Substitutions in a Minibinder Against Thioredoxin

The target was a thioredoxin from the fabid group of flowering plants, one of a family of small proteins that reduce disulfide bonds.

Target sequence: MSQAPLFSSIHRYAIIEINEIQFNDTVLKANCPVLVEFVANWCSPCRLISPTIESLAQEYEDRLTVAKIDHDANPRLIEEYKVYGLPTLIHFKNGQEVPESRREGAITKVKLKDYVDALLESISVS

The starting design was a 64-residue minibinder: QKYYINIERKKLGNFTRYIITVFNEKGKIVMTLRVDKYKDGSLDLEQTAYGPAPTAEDLLKLIQ

The site on the target comprised the segment from Trp42 to Leu48, a loop from Tyr84 to Pro87, another from Arg103 to Thr108, and the helical residue Lys111. The binder's fourth strand lay across it, with backbone hydrogen bonds from binder Gln47 to target Ala106 and from binder Ala49 to target Leu86. All structures, and all judgments of whether binding rose, fell or held steady, came from computation rather than measurement.

The first step changed binder alanine 56 to serine and was favored by the calculation. At this helical position, alanine had only grazed target Ser44. Serine formed hydrogen bonds with it, including one involving the backbone, which probably outweighed the loss of a salt bridge between binder Glu46 and target Arg103. This design became the current lead.

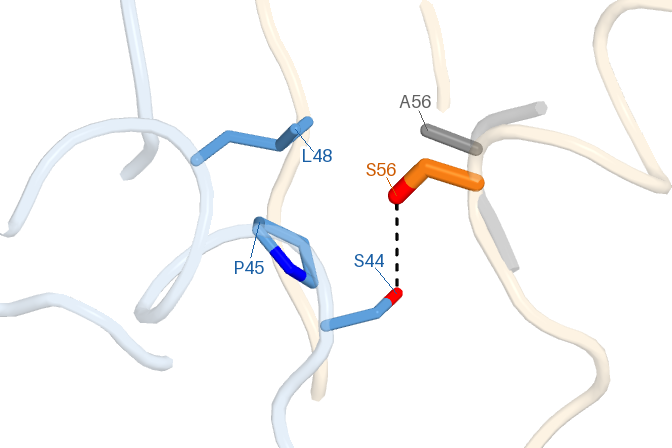
Alanine 56 to serine beside target Ser44, Pro45 and Leu48, with the old side chain in gray, the new one in orange and target residues in blue. Dashes in these pictures mark polar contacts in a single prediction; a bond that most other predictions lack is treated as absent in the text.

Changing glutamate 46 to alanine scored below the current lead and was dropped. Even without its salt bridge, the glutamate had rested against target Ile107, whereas alanine scarcely reached Arg103, Ala106 or Ile107. The length of the side chain apparently mattered, and perhaps its charge as well.

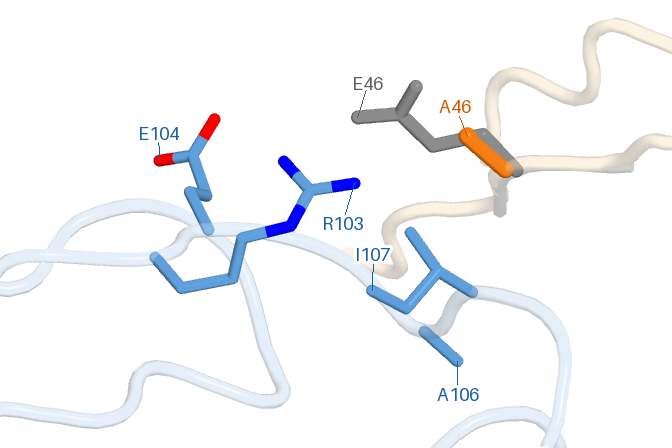
Glutamate 46 to alanine, with target Arg103, Glu104, Ala106 and Ile107.

Arginine 34 to tryptophan left predicted binding about the same. The arginine, on the third strand, lay near the like charge of target Lys111. Tryptophan removed that pairing but found no lasting contact, suggesting that the repulsion cost little. Arginine was retained.

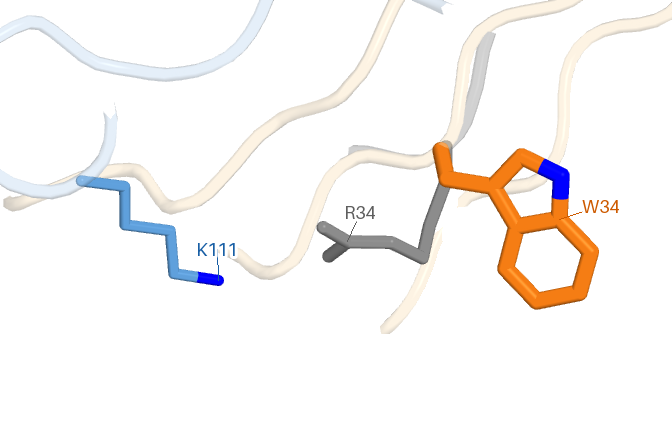
Arginine 34 to tryptophan, with target Lys111.

With alanine 49 changed to tyrosine, predicted binding was far weaker. The alanine had nestled against target Trp42, Cys43 and Pro45 while its backbone bonded to Leu86. The tyrosine variant could not be placed reliably on the target, probably because a ring did not fit where a methyl group had. Alanine stayed.

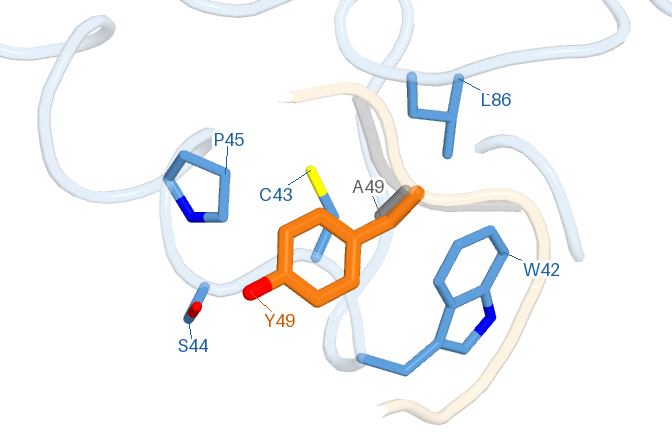
Alanine 49 to tyrosine, with target Trp42, Cys43, Ser44, Pro45 and Leu86.

The next step combined leucine 45 to serine, threonine 48 to leucine and serine 56 to leucine, and the calculation disfavored it. Binder position 45 remained in marginal contact, and Leu48 added target Leu86 to the threonine's neighbors, Gly85, Glu104 and Gly105. However, binder Leu56 lacked the hydrogen bonds to target Ser44, and binder Ala49 lost contact with target Trp42 and Cys43. Either loss could have contributed, and the set was discarded.

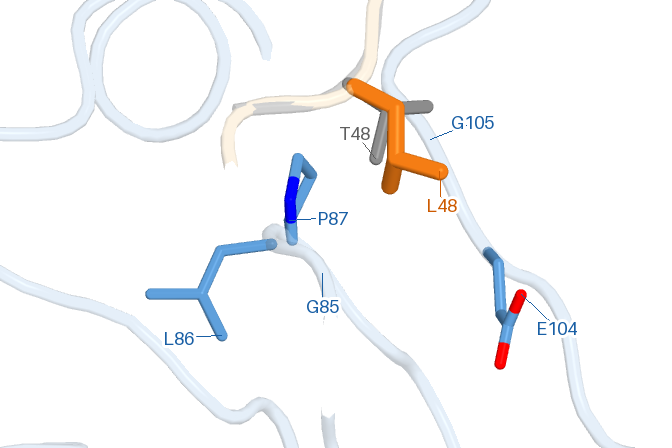
Threonine 48 to leucine, with target Gly85, Leu86, Pro87, Glu104 and Gly105.

Glycine 51 to phenylalanine scored far below the current lead and was not kept. This loop glycine had only brushed target Trp42, yet its replacement left no dependable model of the complex. There may have been no room for a ring, or the loop may have needed a backbone shape that glycine adopts easily.

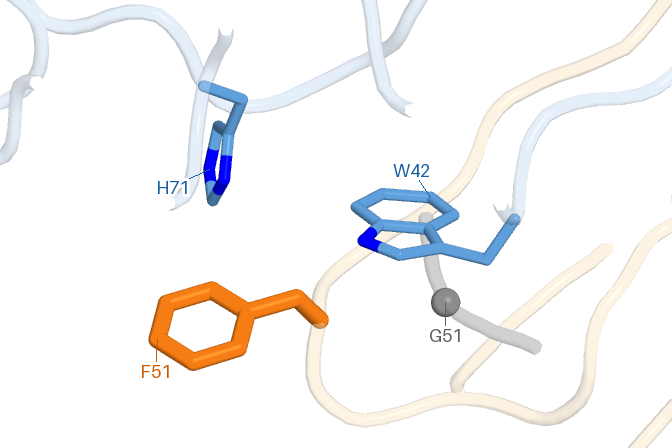
Glycine 51 to phenylalanine, with target Trp42 and His71.

Together, arginine 34 to phenylalanine, glutamine 47 to asparagine and alanine 49 to tyrosine were heavily disfavored by the calculation. The binding arrangement was again uncertain, so new contacts could not be assessed. Tyrosine 49 had done the same alone, so little could be learned about the other substitutions. None was adopted.

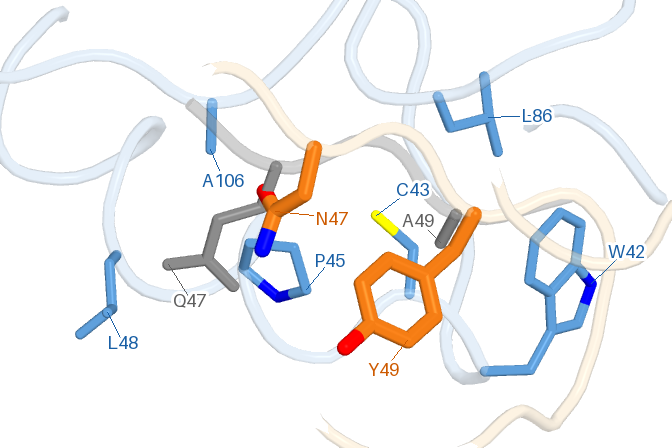
Alanine 49 to tyrosine and glutamine 47 to asparagine, with target Trp42, Cys43, Pro45, Leu48, Leu86 and Ala106.

Predicted binding was stronger after a step that changed leucine 12 to isoleucine, methionine 31 to phenylalanine and leucine 45 to tyrosine. Binder position 12 stayed out of the interface, and Phe31 met target Pro45 as methionine had. Binder Tyr45 lay firmly against target Ala106, Ile107 and Thr108, which leucine had only skimmed. Binder Glu46 also regained its salt bridge to target Arg103, and binder Thr55 settled against target Ser44. The broad tyrosine ring was a plausible contributor, although it was never tested alone. All three substitutions entered the current lead.

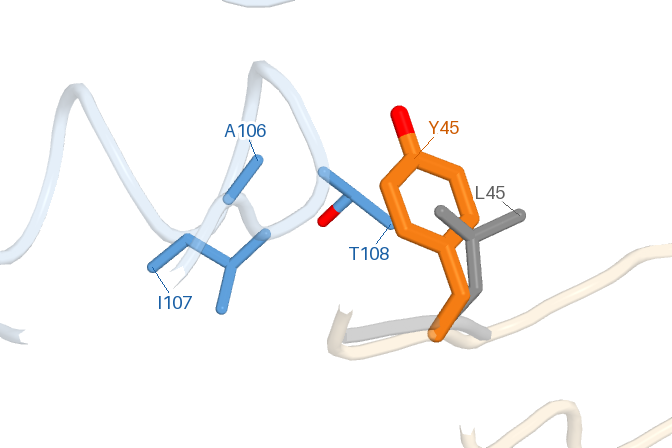
Leucine 45 to tyrosine, with target Ala106, Ile107 and Thr108.

Glutamine 47 to tryptophan weakened predicted binding. Tryptophan kept the contact with target Pro45 and the backbone bond to Ala106, and also reached Leu48, but binder Thr55 came away from target Ser44. The large double ring may have shifted the binder slightly. The current lead was unchanged.

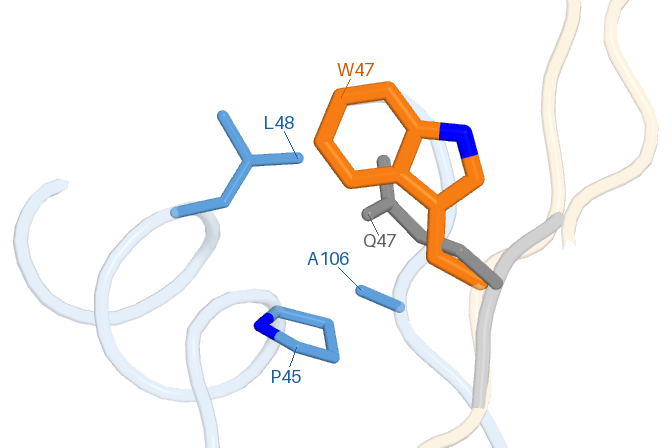
Glutamine 47 to tryptophan, with target Pro45, Leu48 and Ala106.

A design with leucine 43 to glutamine, glutamate 46 to glutamine and proline 54 to isoleucine scored far below the current lead. Binder position 43 still just reached target Thr108. Neutral Gln46 traded the salt bridge to target Arg103 for a hydrogen bond to the Glu104 backbone and contact with Gly105. Binder Ile54 lost the proline's faint contact with target Ser44, which also lost its contact with binder Thr55 and its backbone hydrogen bond with Ser56. With several regions disturbed, no single cause could be assigned, and the design was set aside.

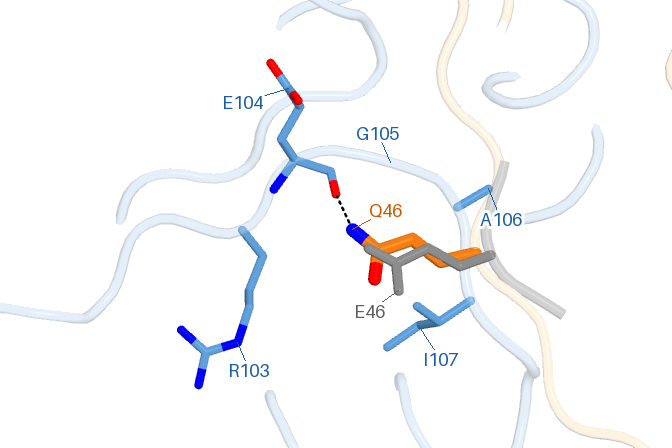
Glutamate 46 to glutamine, with target Arg103, Glu104, Gly105, Ala106 and Ile107.

The calculation disfavored the combination of phenylalanine 31 to leucine, glutamate 46 to valine and threonine 55 to phenylalanine. Binder Leu31 still met target Pro45, and Val46 lay against target Gly105 and Ile107 but could not pair with Arg103. Binder Phe55 did not hold the threonine's contact with target Ser44, and binder Ala49 parted from target Trp42. These losses probably outweighed the easing of the like-charge pairing at target Lys111, and the current lead stood.

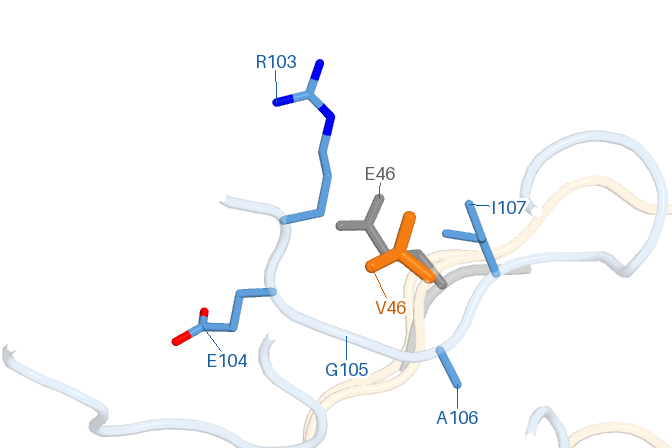
Glutamate 46 to valine, with target Arg103, Glu104, Gly105, Ala106 and Ile107.

Phenylalanine 31 to methionine, aspartate 44 to proline and tyrosine 50 to valine jointly gave weaker predicted binding. Methionine preserved the contact with target Pro45, but proline gave up the salt bridge to target Lys111 and is generally ill suited to a strand. Valine touched target Tyr84 without covering Gly85 as the ring had. Binder Thr48 and Thr55 also lost contact with target Gly105 and Ser44, respectively. The causes could not be separated, and nothing was carried forward.

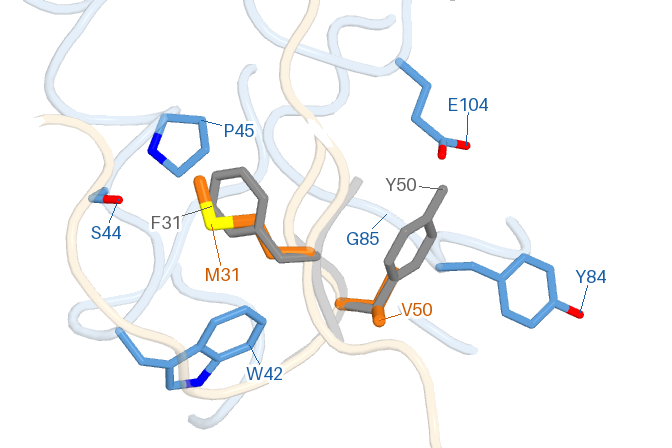
Tyrosine 50 to valine and phenylalanine 31 to methionine, with target Trp42, Ser44, Pro45, Tyr84, Gly85 and Glu104.

Glutamine 47 to phenylalanine scored above the current lead and replaced it. Like tryptophan, phenylalanine lay against target Pro45 and Leu48 and kept the backbone bond to Ala106, but it cost no contact elsewhere. A single ring appeared large enough to cover this nonpolar patch and small enough to leave neighboring contacts intact.

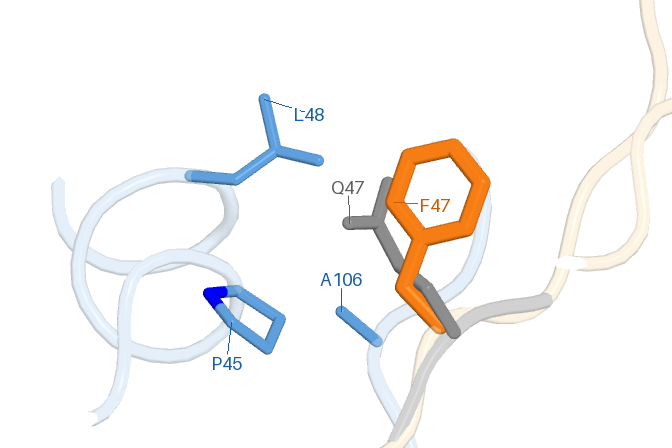
Glutamine 47 to phenylalanine, with target Pro45, Leu48 and Ala106.

Changing glycine 51 to alanine, proline 54 to serine and threonine 55 to isoleucine was disfavored by the calculation. Binder Ala51 still grazed target Trp42, but positions 54 and 55 left target Ser44. Binder Glu57 and Leu60 met that serine instead, and Glu57 formed a salt bridge with target Arg47. Meanwhile, binder Phe31 lost target Pro45, binder Phe47 lost target Leu48, and binder Arg34 moved away from target Lys111. The altered loop seemed to have repositioned the binder at the expense of its aromatic contacts, and it was not kept.

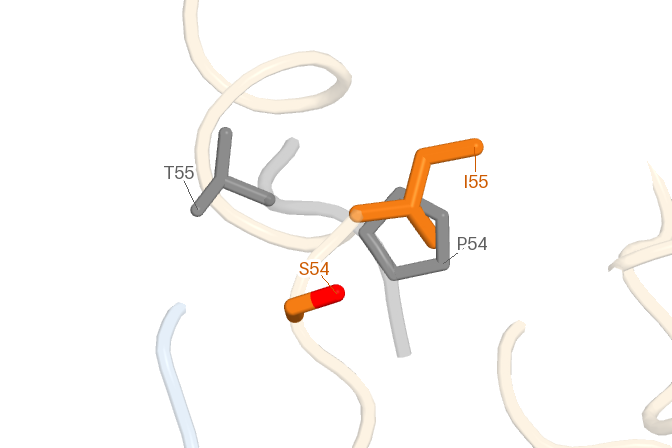
Threonine 55 to isoleucine and proline 54 to serine, with the old binder laid onto the new pose and no target residue close enough to be drawn.

Phenylalanine 47 to tyrosine scored level with the current lead. The ring made the same contacts with target Pro45 and Leu48, and the backbone bond to Ala106 persisted. The added hydroxyl seemed to matter little, and phenylalanine remained.

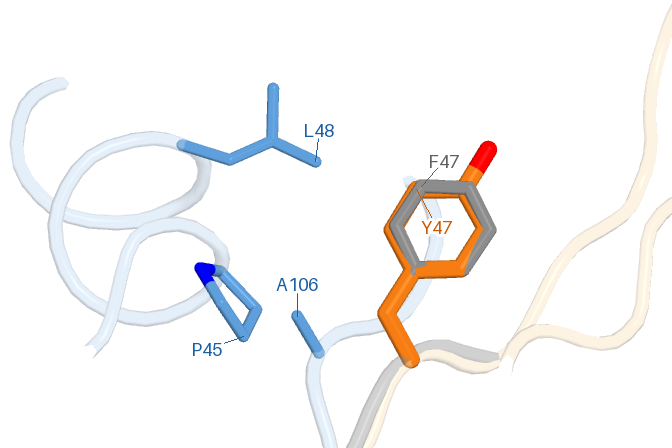
Phenylalanine 47 to tyrosine, with target Pro45, Leu48 and Ala106.

Predicted binding was essentially unchanged by leucine 43 to isoleucine, tyrosine 50 to phenylalanine and proline 52 to valine. Each kept its partners on the target: Thr108, lightly, for position 43, Tyr84 and Gly85 for position 50, and Trp42 for position 52. The tyrosine hydroxyl therefore appeared dispensable. The current lead was retained.

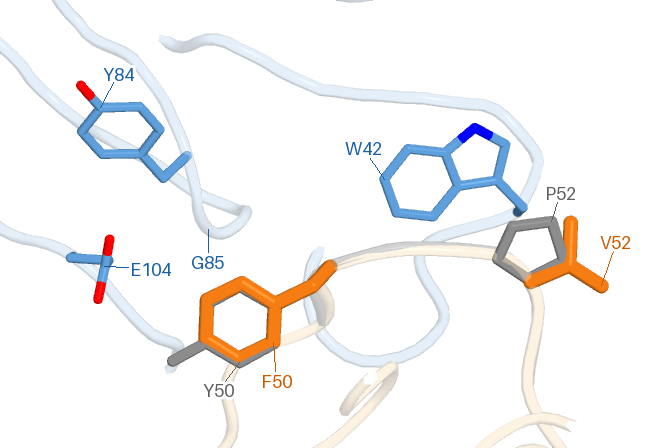
Tyrosine 50 to phenylalanine and proline 52 to valine, with target Trp42, Tyr84, Gly85 and Glu104.

The best design overall came from the thirteenth step and carried Ile12, Phe31, Tyr45, Phe47 and Ser56 in place of the starting residues. It scored far above the starting design, and its interface was predicted with confidence.

Final sequence: QKYYINIERKKIGNFTRYIITVFNEKGKIVFTLRVDKYKDGSLDYEFTAYGPAPTSEDLLKLIQ

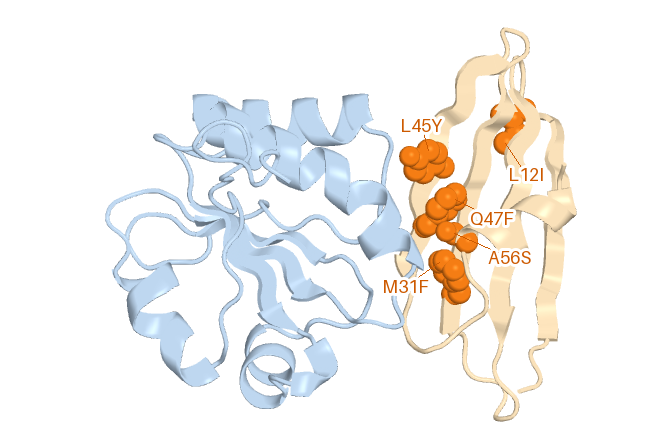
The final complex, with the target in pale blue, the binder in pale orange and the side chains that differ from the start as orange spheres.

Against this thioredoxin, the predictions favored a binder strand held by backbone hydrogen bonds from positions 47 and 49 to target Ala106 and Leu86. Along it, they favored a small alanine at 49, a single aromatic ring at 47 over target Pro45 and Leu48, and glutamate at 46 beside target Arg103 and Ile107. Beyond the strand, serine at 56 suited hydrogen bonding to target Ser44. Less certain, because they were tested only in combinations, were binder Tyr45 along target Ala106 to Thr108, binder Phe31 on target Pro45, binder Asp44 opposite target Lys111, and a ring at 50 over target Tyr84 and Gly85. The calculations argued against bulky rings at binder positions 49 and 51, tryptophan at 47, removal of the glutamate at 46, and combinations that disturbed the loop at 54 and 55.